The starting design was a 64-residue minibinder that lay along an exposed strand of its target, a bacterial acyl-coenzyme A thioesterase, THEM4.

Target sequence: MNEMLMDLERQEEVNLHRNCFACGSNNGIGLGLKFYKKEGGTVFGNFYADPKYEGYSGVIHGGIIATLLDSVMTHCLLMENIPAFTGRLLIKYSAPIRTGRIVRLEARIVGESRRVFTLEGKAFVEGKKVASAKARYMRPGPHHIPLDSQSVIPV

Starting binder: MILVRRTRFTSKGRPITNDIFRPSDSGSPYYLVIDWYWGPDGEIDDEEFEEVEAAADAAIAELN

Folding the sequences together gives this model.
């Protein structure tokens, strides 16, 4: 049962992402996200809504929610060894996320062509969808690789 | 990342906030676009995503 989780965690800690704000194990102020792959390519993870991530009192900052969704969707590609960076992100907030809650994140690839992937992400609290996202991610093109080929292969 | 434009418009009766960011270095040719809104239940469907994407593309064209 945990064998696949251990493999995913080891892959996640490969040095390209060690200091990532969302999931980097070396980032002391990061979110500390860990993601796991299910059969069929769906990726999931959990996030504790620590009060230090507040926007308005008692509610998680909307920018943090955006980072959660971007990260879980990006990991659909990273776990397939596909480097890509965020090109477009559309987020729908359905309900505020109160601090102290566990946020379940899920994402999957819903479309693909040449260098562009369309992804869908969802965030749940106690089984209820509280936010969702749809995004396009792009493989680095030739002109992107020379400018930014190291630690910024997109999350 | 630097916010270079924030606009508001309506898609399918829902208010959308469109935020366009660029990297801090002055030479970068790309933008990050985040569109977001509040609303009740429901999925983000392909038609809504394409409409919002087209509006963002138009806004980016004005910045260039």
């Amino acid at each position: 049962m945990n064998e696949m989780l251990m493999d995913l965690e080891r892959q996640e800690e490969v040095n390209l992402h060690r200091n990532c704000f969302a999931c980097g194990s070396n980032n002391g102020i990061g979110l500390g996200l860990k993601f796991y792959k299910k059969e069929g390519g769906t990726v999931f993870g959990n996030f504790y809504a620590d009060p230090k991530y507040e926007g308005y009192s008692g509610v998680i900052h909307g920018g943090i929610i955006a980072t959660l969704l971007d990260s879980v969707m990006t990991h659909c590609l990273l776990m397939e060894n596909i480097p890509a960076f965020t090109g477009r992100l559309l987020i729908k907030y359905s309900a505020p996320i109160r601090t102290g809650r566990i946020v379940r994140l899920e994402a999957r690839i819903v479309g693909e062509s040449r260098r562009v992937f369309t992804l869908e992400g969802k965030a749940f609290v106690e089984g209820k969808k509280v936010a969702s996202a749809k995004a396009r991610y792009m493989r680095p093109g030739p002109h992107h690789i020379p400018l930014d080929s190291q630690s910024v292969i997109p999350v | 990342m630097i916010l270079v434009r924030r606009t508001r418009f309506t898609s399918k009766g829902r208010p959308i906030t469109n935020d366009i960011f660029r990297p801090s270095d002055s030479g970068s040719p790309y933008y990050l676009v985040i569109d977001w809104y509040w609303g009740p239940d429901g999925e983000i469907d392909d038609e809504e995503f394409e409409e919002v994407e087209a509006a963002a593309d138009a806004a980016i064209a004005e910045l260039n």

The binder's third strand paired with target Leu89, Ile91 and Tyr93 through backbone hydrogen bonds. Its helix covered target Leu90 and made salt bridges to target Arg88, Lys134 and Arg136. Every structure and effect here came from a computer prediction, with nothing measured.

## Mutant 1

Ser28 to Tyr with Asp35 to Ala was predicted to bind more weakly than the start. Binder Ser28 had sat in a loop without steady target contact, while Asp35 had paired with the target strand and rested on its Leu90. The mutant could not be placed reliably, leaving the cause unclear.

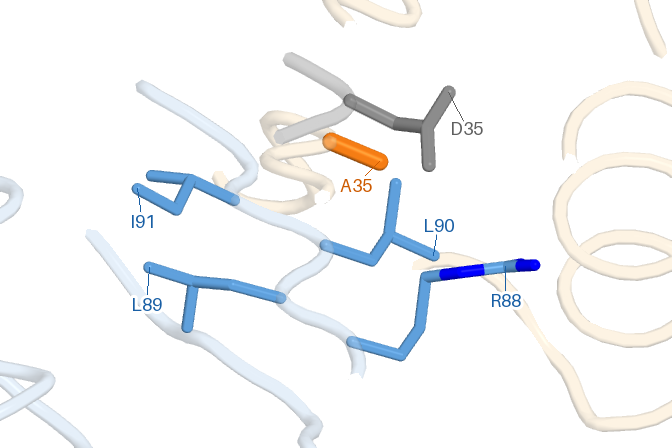
Asp35 to Ala, overlaid on the earlier pose, with the old side chain gray, the new one orange and target Arg88 to Ile91 blue. Only one of the repeated predictions is pictured each time, with dashes for its possible hydrogen bonds; only those that persist from model to model count as bonds in the text.

## Mutant 2

Asp45 to Gln plus Glu53 to Leu weakened predicted binding. Binder Asp45 had only grazed target Lys134, but Glu53, in the helix, had formed a salt bridge with target Arg136. Leucine cannot supply that charge, a plausible cost, though no dependable pose emerged.

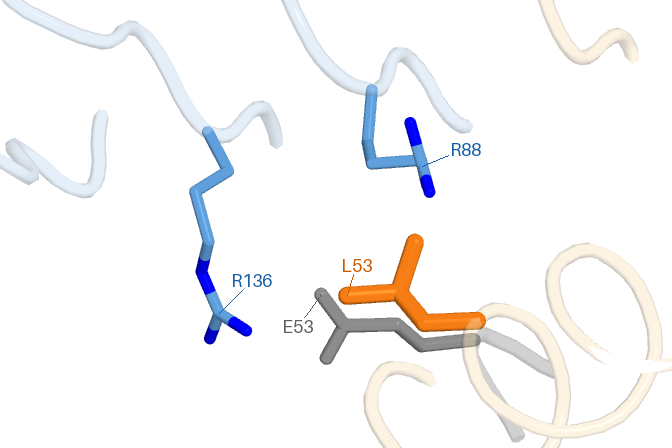
Glu53 to Leu beside target Arg88 and Arg136.

## Mutant 3

Ser28 to Tyr alone was predicted to bind more weakly. The serine had no lasting contact to lose and the mutant's placement was uncertain, so contacts offered no explanation.

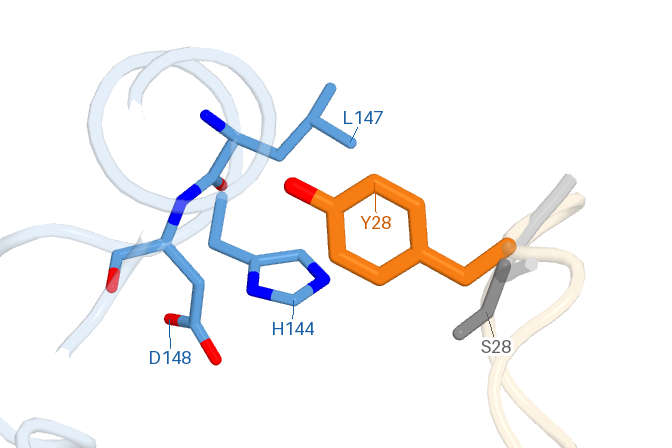
Ser28 to Tyr, overlaid on the earlier pose, near target His144, Leu147 and Asp148.

## Mutant 4

With Asp45 to Glu and Phe49 to Leu, modelled binding was weaker. The binder's Phe49 had reached from the helix to target Arg88, Leu90, Lys134, Ala135 and Arg136. A smaller leucine may have underfilled that patch, but there was no trustworthy structure to check.

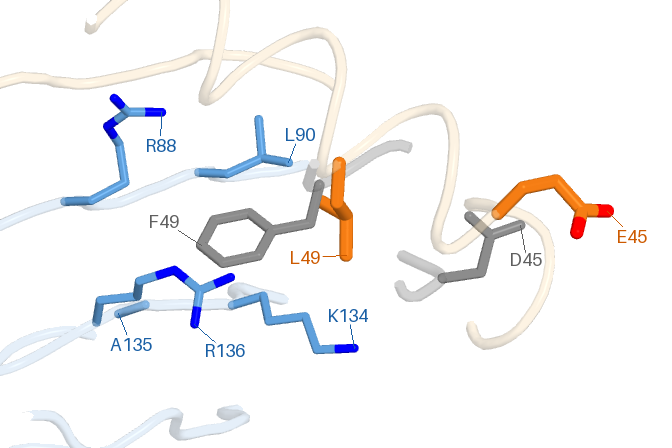
Phe49 to Leu and Asp45 to Glu, overlaid on the earlier pose, with target Leu90, Lys134 and Arg136.

## Mutant 5

Asp35 to Ala with Tyr37 to Glu was predicted to bind more tightly and became the best design so far. Both strand positions kept their backbone bonds, and binder Val33 gained one to target Gly87. Alanine plausibly suited the target's hydrophobic Leu90 better than aspartate, while glutamate offered an opposite charge to target Lys92, where tyrosine had packed. Neither mutation was tested alone.

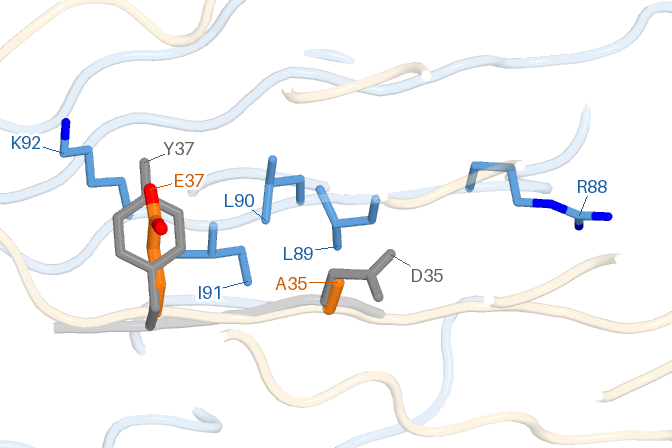
Tyr37 to Glu and Asp35 to Ala along target Arg88 to Lys92.

## Mutant 6

Arg14 to Ile and Glu43 to Gln made predicted binding far weaker, with no reliable pose. They removed like-charge pairings with target Lys92 and Glu120, respectively. However, the binder's loop residue Glu43 had also formed salt bridges with target Lys122 and Lys129, which may have mattered more.

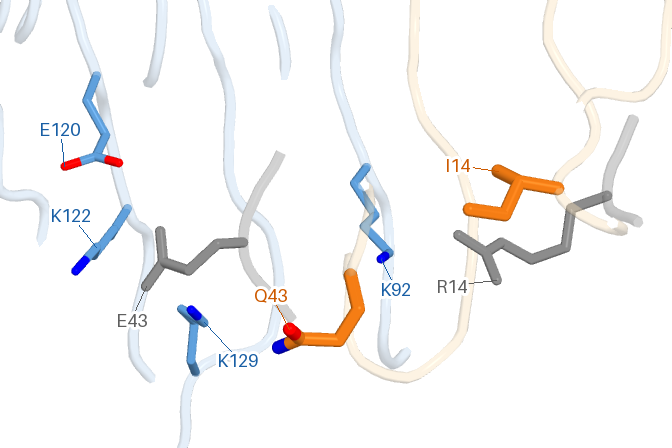
Glu43 to Gln and Arg14 to Ile, overlaid on the earlier pose, with target Lys92, Glu120, Lys122 and Lys129.

## Mutant 7

Combining Ile16 to Gly, Asp41 to Ser and Glu53 to Asp gave much weaker computed binding and an uncertain placement. Binder Asp41 and Glu53 had made salt bridges to target Lys129 and Arg136. Removing one charge and shortening the other side chain could have broken both, and glycine may have loosened the binder's second strand.

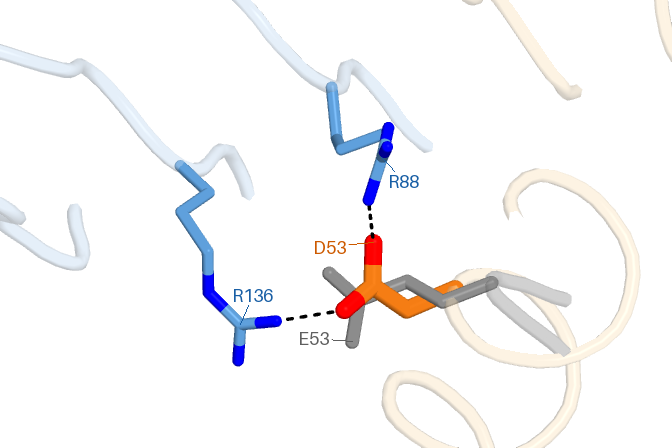
Glu53 to Asp beside target Arg88 and Arg136.

## Mutant 8

Ile16 to Glu was predicted to bind far more weakly, and no clear pose emerged. Binder Ile16 had only brushed target Leu90, so it may mainly have supported the binder's fold, a job that glutamate and glycine would both do poorly.

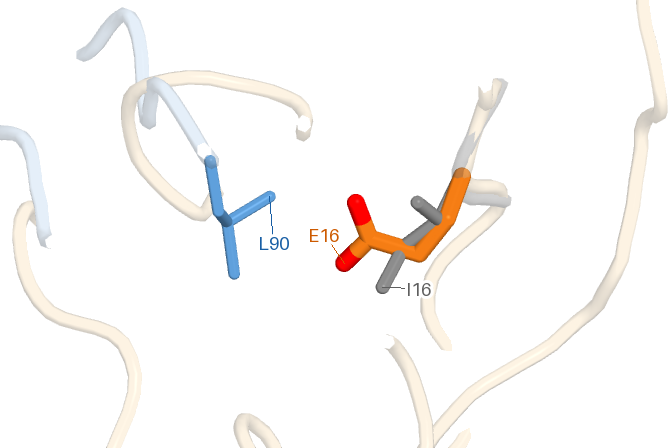
Ile16 to Glu, overlaid on the earlier pose, near target Leu90.

## Mutant 9

Phe21 to Leu sharply weakened predicted binding and left the pose unresolved. This residue in the binder's second strand had no consistent target contact, so the interface did not explain the drop. Its ring perhaps braced the fold.

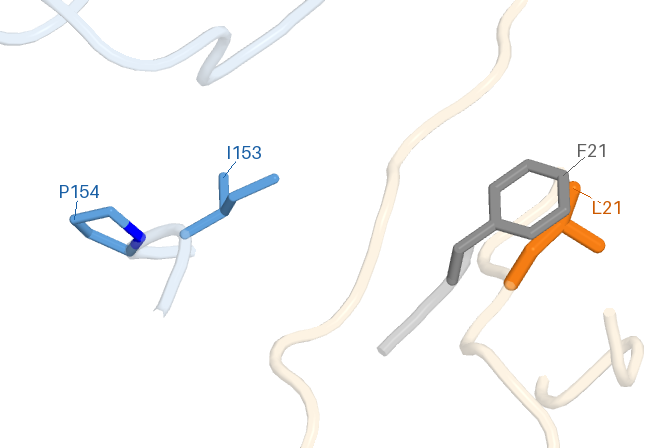
Phe21 to Leu with target Ile153 and Pro154.

## Mutant 10

Glu37 to Asp, Glu48 to Gln and Asp57 to Arg together were predicted to bind far more weakly. Binder Glu37 had lain against target Lys92, Glu48 against target Leu90, and Asp57 had formed a salt bridge with target Arg88. Reversing that last charge could have caused repulsion, and aspartate suits strands poorly, but no firm pose was available to tell.

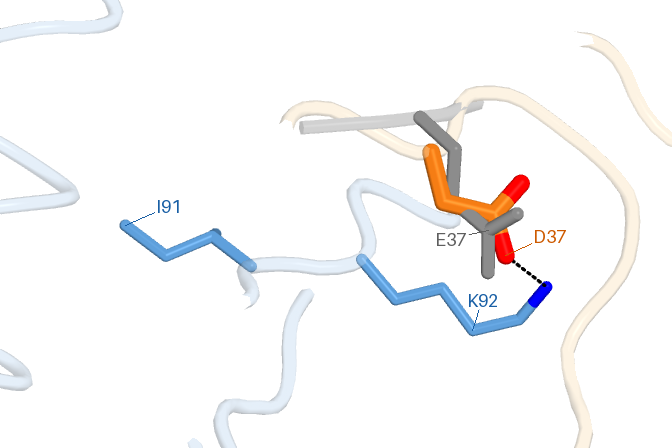
Glu37 to Asp beside target Ile91 and Lys92.

## Mutant 11

Gly42 to Glu tightened predicted binding and was carried forward. Before and after, this binder loop position only skimmed target Lys92, Lys129 and Ser132. The contacts did not explain the gain, though longer-range attraction to the lysines might have contributed.

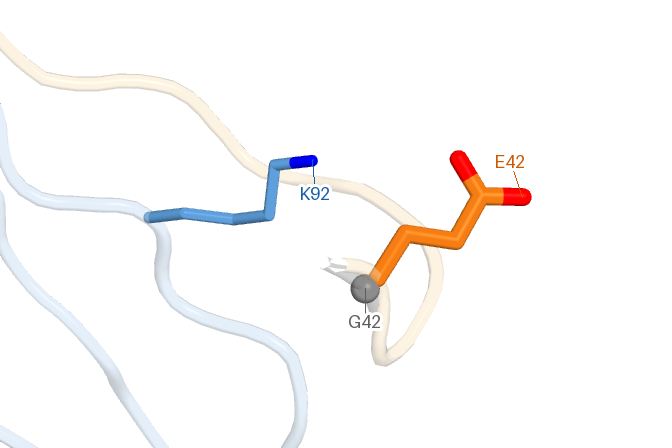
Gly42 to Glu near target Lys92.

## Mutant 12

Ala35 to Lys with Glu53 to Asp left modelled binding much weaker, without a credible pose. Binder Ala35 had sat against target Leu90, probably a poor place for a long, charged side chain. Shortening binder Glu53 may also have strained its salt bridge to target Arg136.

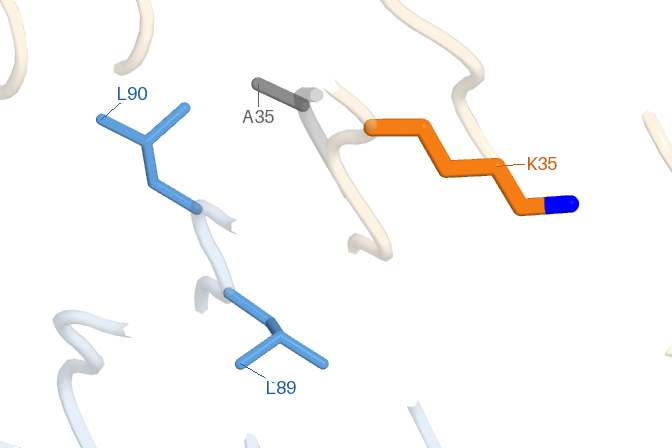
Ala35 to Lys beside target Leu89 and Leu90.

## Mutant 13

Trp36 to Ser left predicted binding about unchanged and was not kept. Serine still touched target Tyr93 from the binder's pairing strand, suggesting that the large ring was dispensable. A salt bridge between binder Glu37 and target Lys92 disappeared without evident cost.

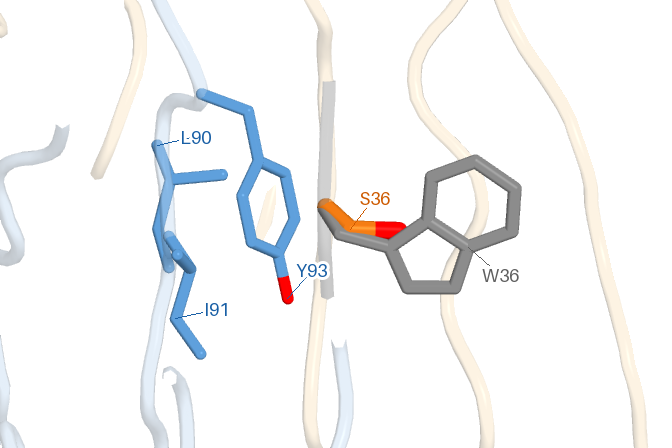
Trp36 to Ser with target Leu90, Ile91 and Tyr93.

## Mutant 14

The combination of Asn18 to Leu, Ser28 to Tyr and Leu32 to Lys was predicted to bind more tightly, becoming the best design so far. Binder Tyr28 now lay against target Phe85 and hydrogen-bonded to the backbone of target Thr86. Its loop neighbours joined in, with Pro29 meeting target Phe85 and His144, and Tyr30 meeting target Met138. Binder Lys32 kept leucine's contact with target Thr86 but not Gly87, and position 18 stayed off the interface. Since Tyr28 alone had hurt the starting design, any benefit from it apparently depended on accompanying or earlier mutations.

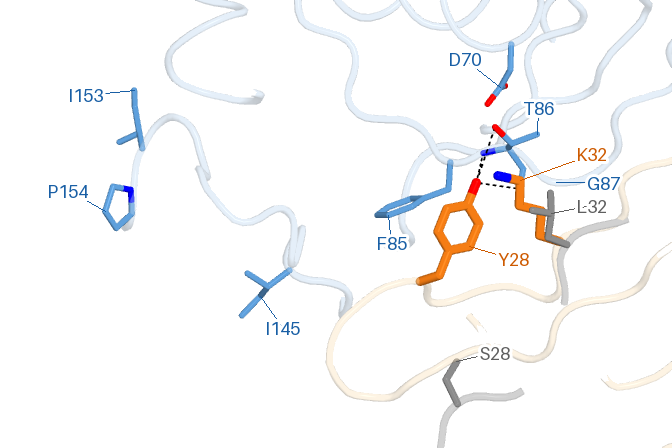
Leu32 to Lys and Ser28 to Tyr with target Asp70, Phe85, Thr86 and Gly87.

## Mutant 15

Trp38 to Val gave tighter computed binding and was kept. The tryptophan had covered target Tyr93 through Pro96, whereas valine only grazed target Met4 and Tyr93. Elsewhere, binder Pro23 reached target Leu147, and the backbone of binder Pro29 hydrogen-bonded to target His144. Valine favors strands and may have let the binder settle differently.

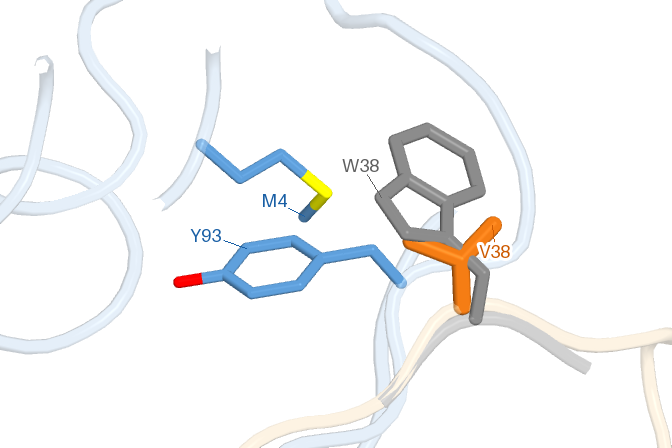
Trp38 to Val, with the old binder overlaid on the new pose, near target Met4 and Tyr93.

## Mutant 16

Glu42 to Thr was predicted to bind more weakly. The glutamate's backbone had hydrogen-bonded to target Lys92, and threonine also bonded to that lysine, but the binder's contacts with target Leu147 through Pro23 and His144 through Pro29 were lost. Glutamate's advantage over both glycine and threonine suggested that negative charge helped here.

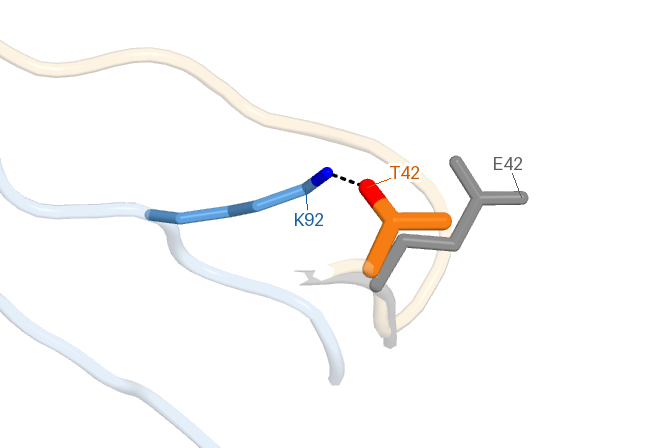
Glu42 to Thr beside target Lys92.

## Mutant 17

Met1 to Leu, Asp41 to Leu and Glu53 to Gln made predicted binding far weaker. Binder Leu41 traded a salt bridge with target Lys129 for broader packing, and Gln53 lost the bridge to target Arg136 while hydrogen-bonding to target Arg88. Position 1 remained off the interface, and binder Phe49 lost touch with target Arg88. New salt bridges from binder Glu37 and Glu50 apparently did not compensate.

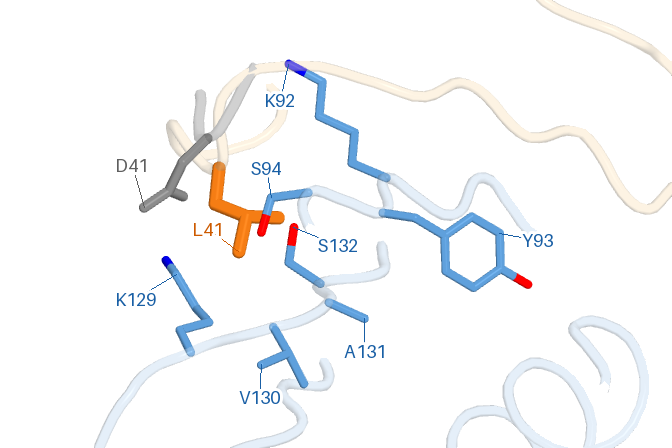
Asp41 to Leu among target Lys92, Ser94, Lys129, Val130 and Ala131.

## The best design and its lessons

Mutant 15 was the best overall, predicted to bind far more tightly than the start, with a confidently modelled interface. It carried Asn18 to Leu, Ser28 to Tyr, Leu32 to Lys, Asp35 to Ala, Tyr37 to Glu, Trp38 to Val and Gly42 to Glu.

Final binder: MILVRRTRFTSKGRPITLDIFRPSDSGYPYYKVIAWEVGPDEEIDDEEFEEVEAAADAAIAELN

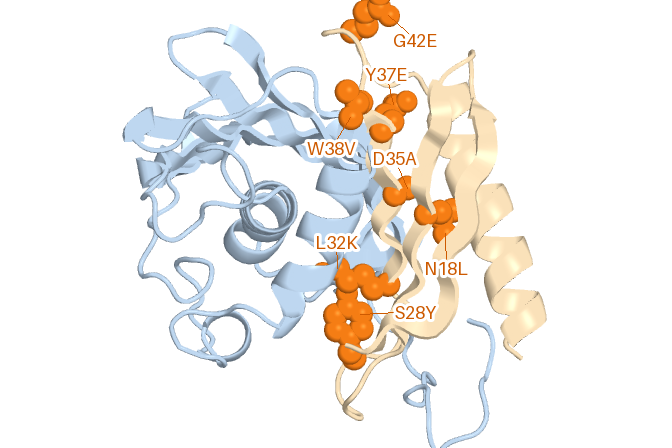
The final complex, with the target pale blue, the binder pale orange and the changed side chains as orange spheres.

The predictions favored a binder strand pairing through positions 33, 35, 37 and 39 with target Gly87 to Tyr93, with small Ala35, acidic Glu37 and compact Val38. Hydrophobic binder residues Ile44, Phe49 and Val52 covered target Leu90, while acids at 41, 42, 46, 53 and 57 lay near the target's lysines and arginines. At the strand's other end, binder Lys32 formed a salt bridge with target Asp70, and the rings of binder residues 28 to 30 gathered around target Phe85.

The predictions disfavored replacing binder Ile16 or Phe21, despite their scant target contact, and neutralizing Glu42. Shrinking Phe49, putting lysine at 35, and removing, shortening or reversing the salt-bridging acids also looked best avoided, though those mutations were only tried in combination.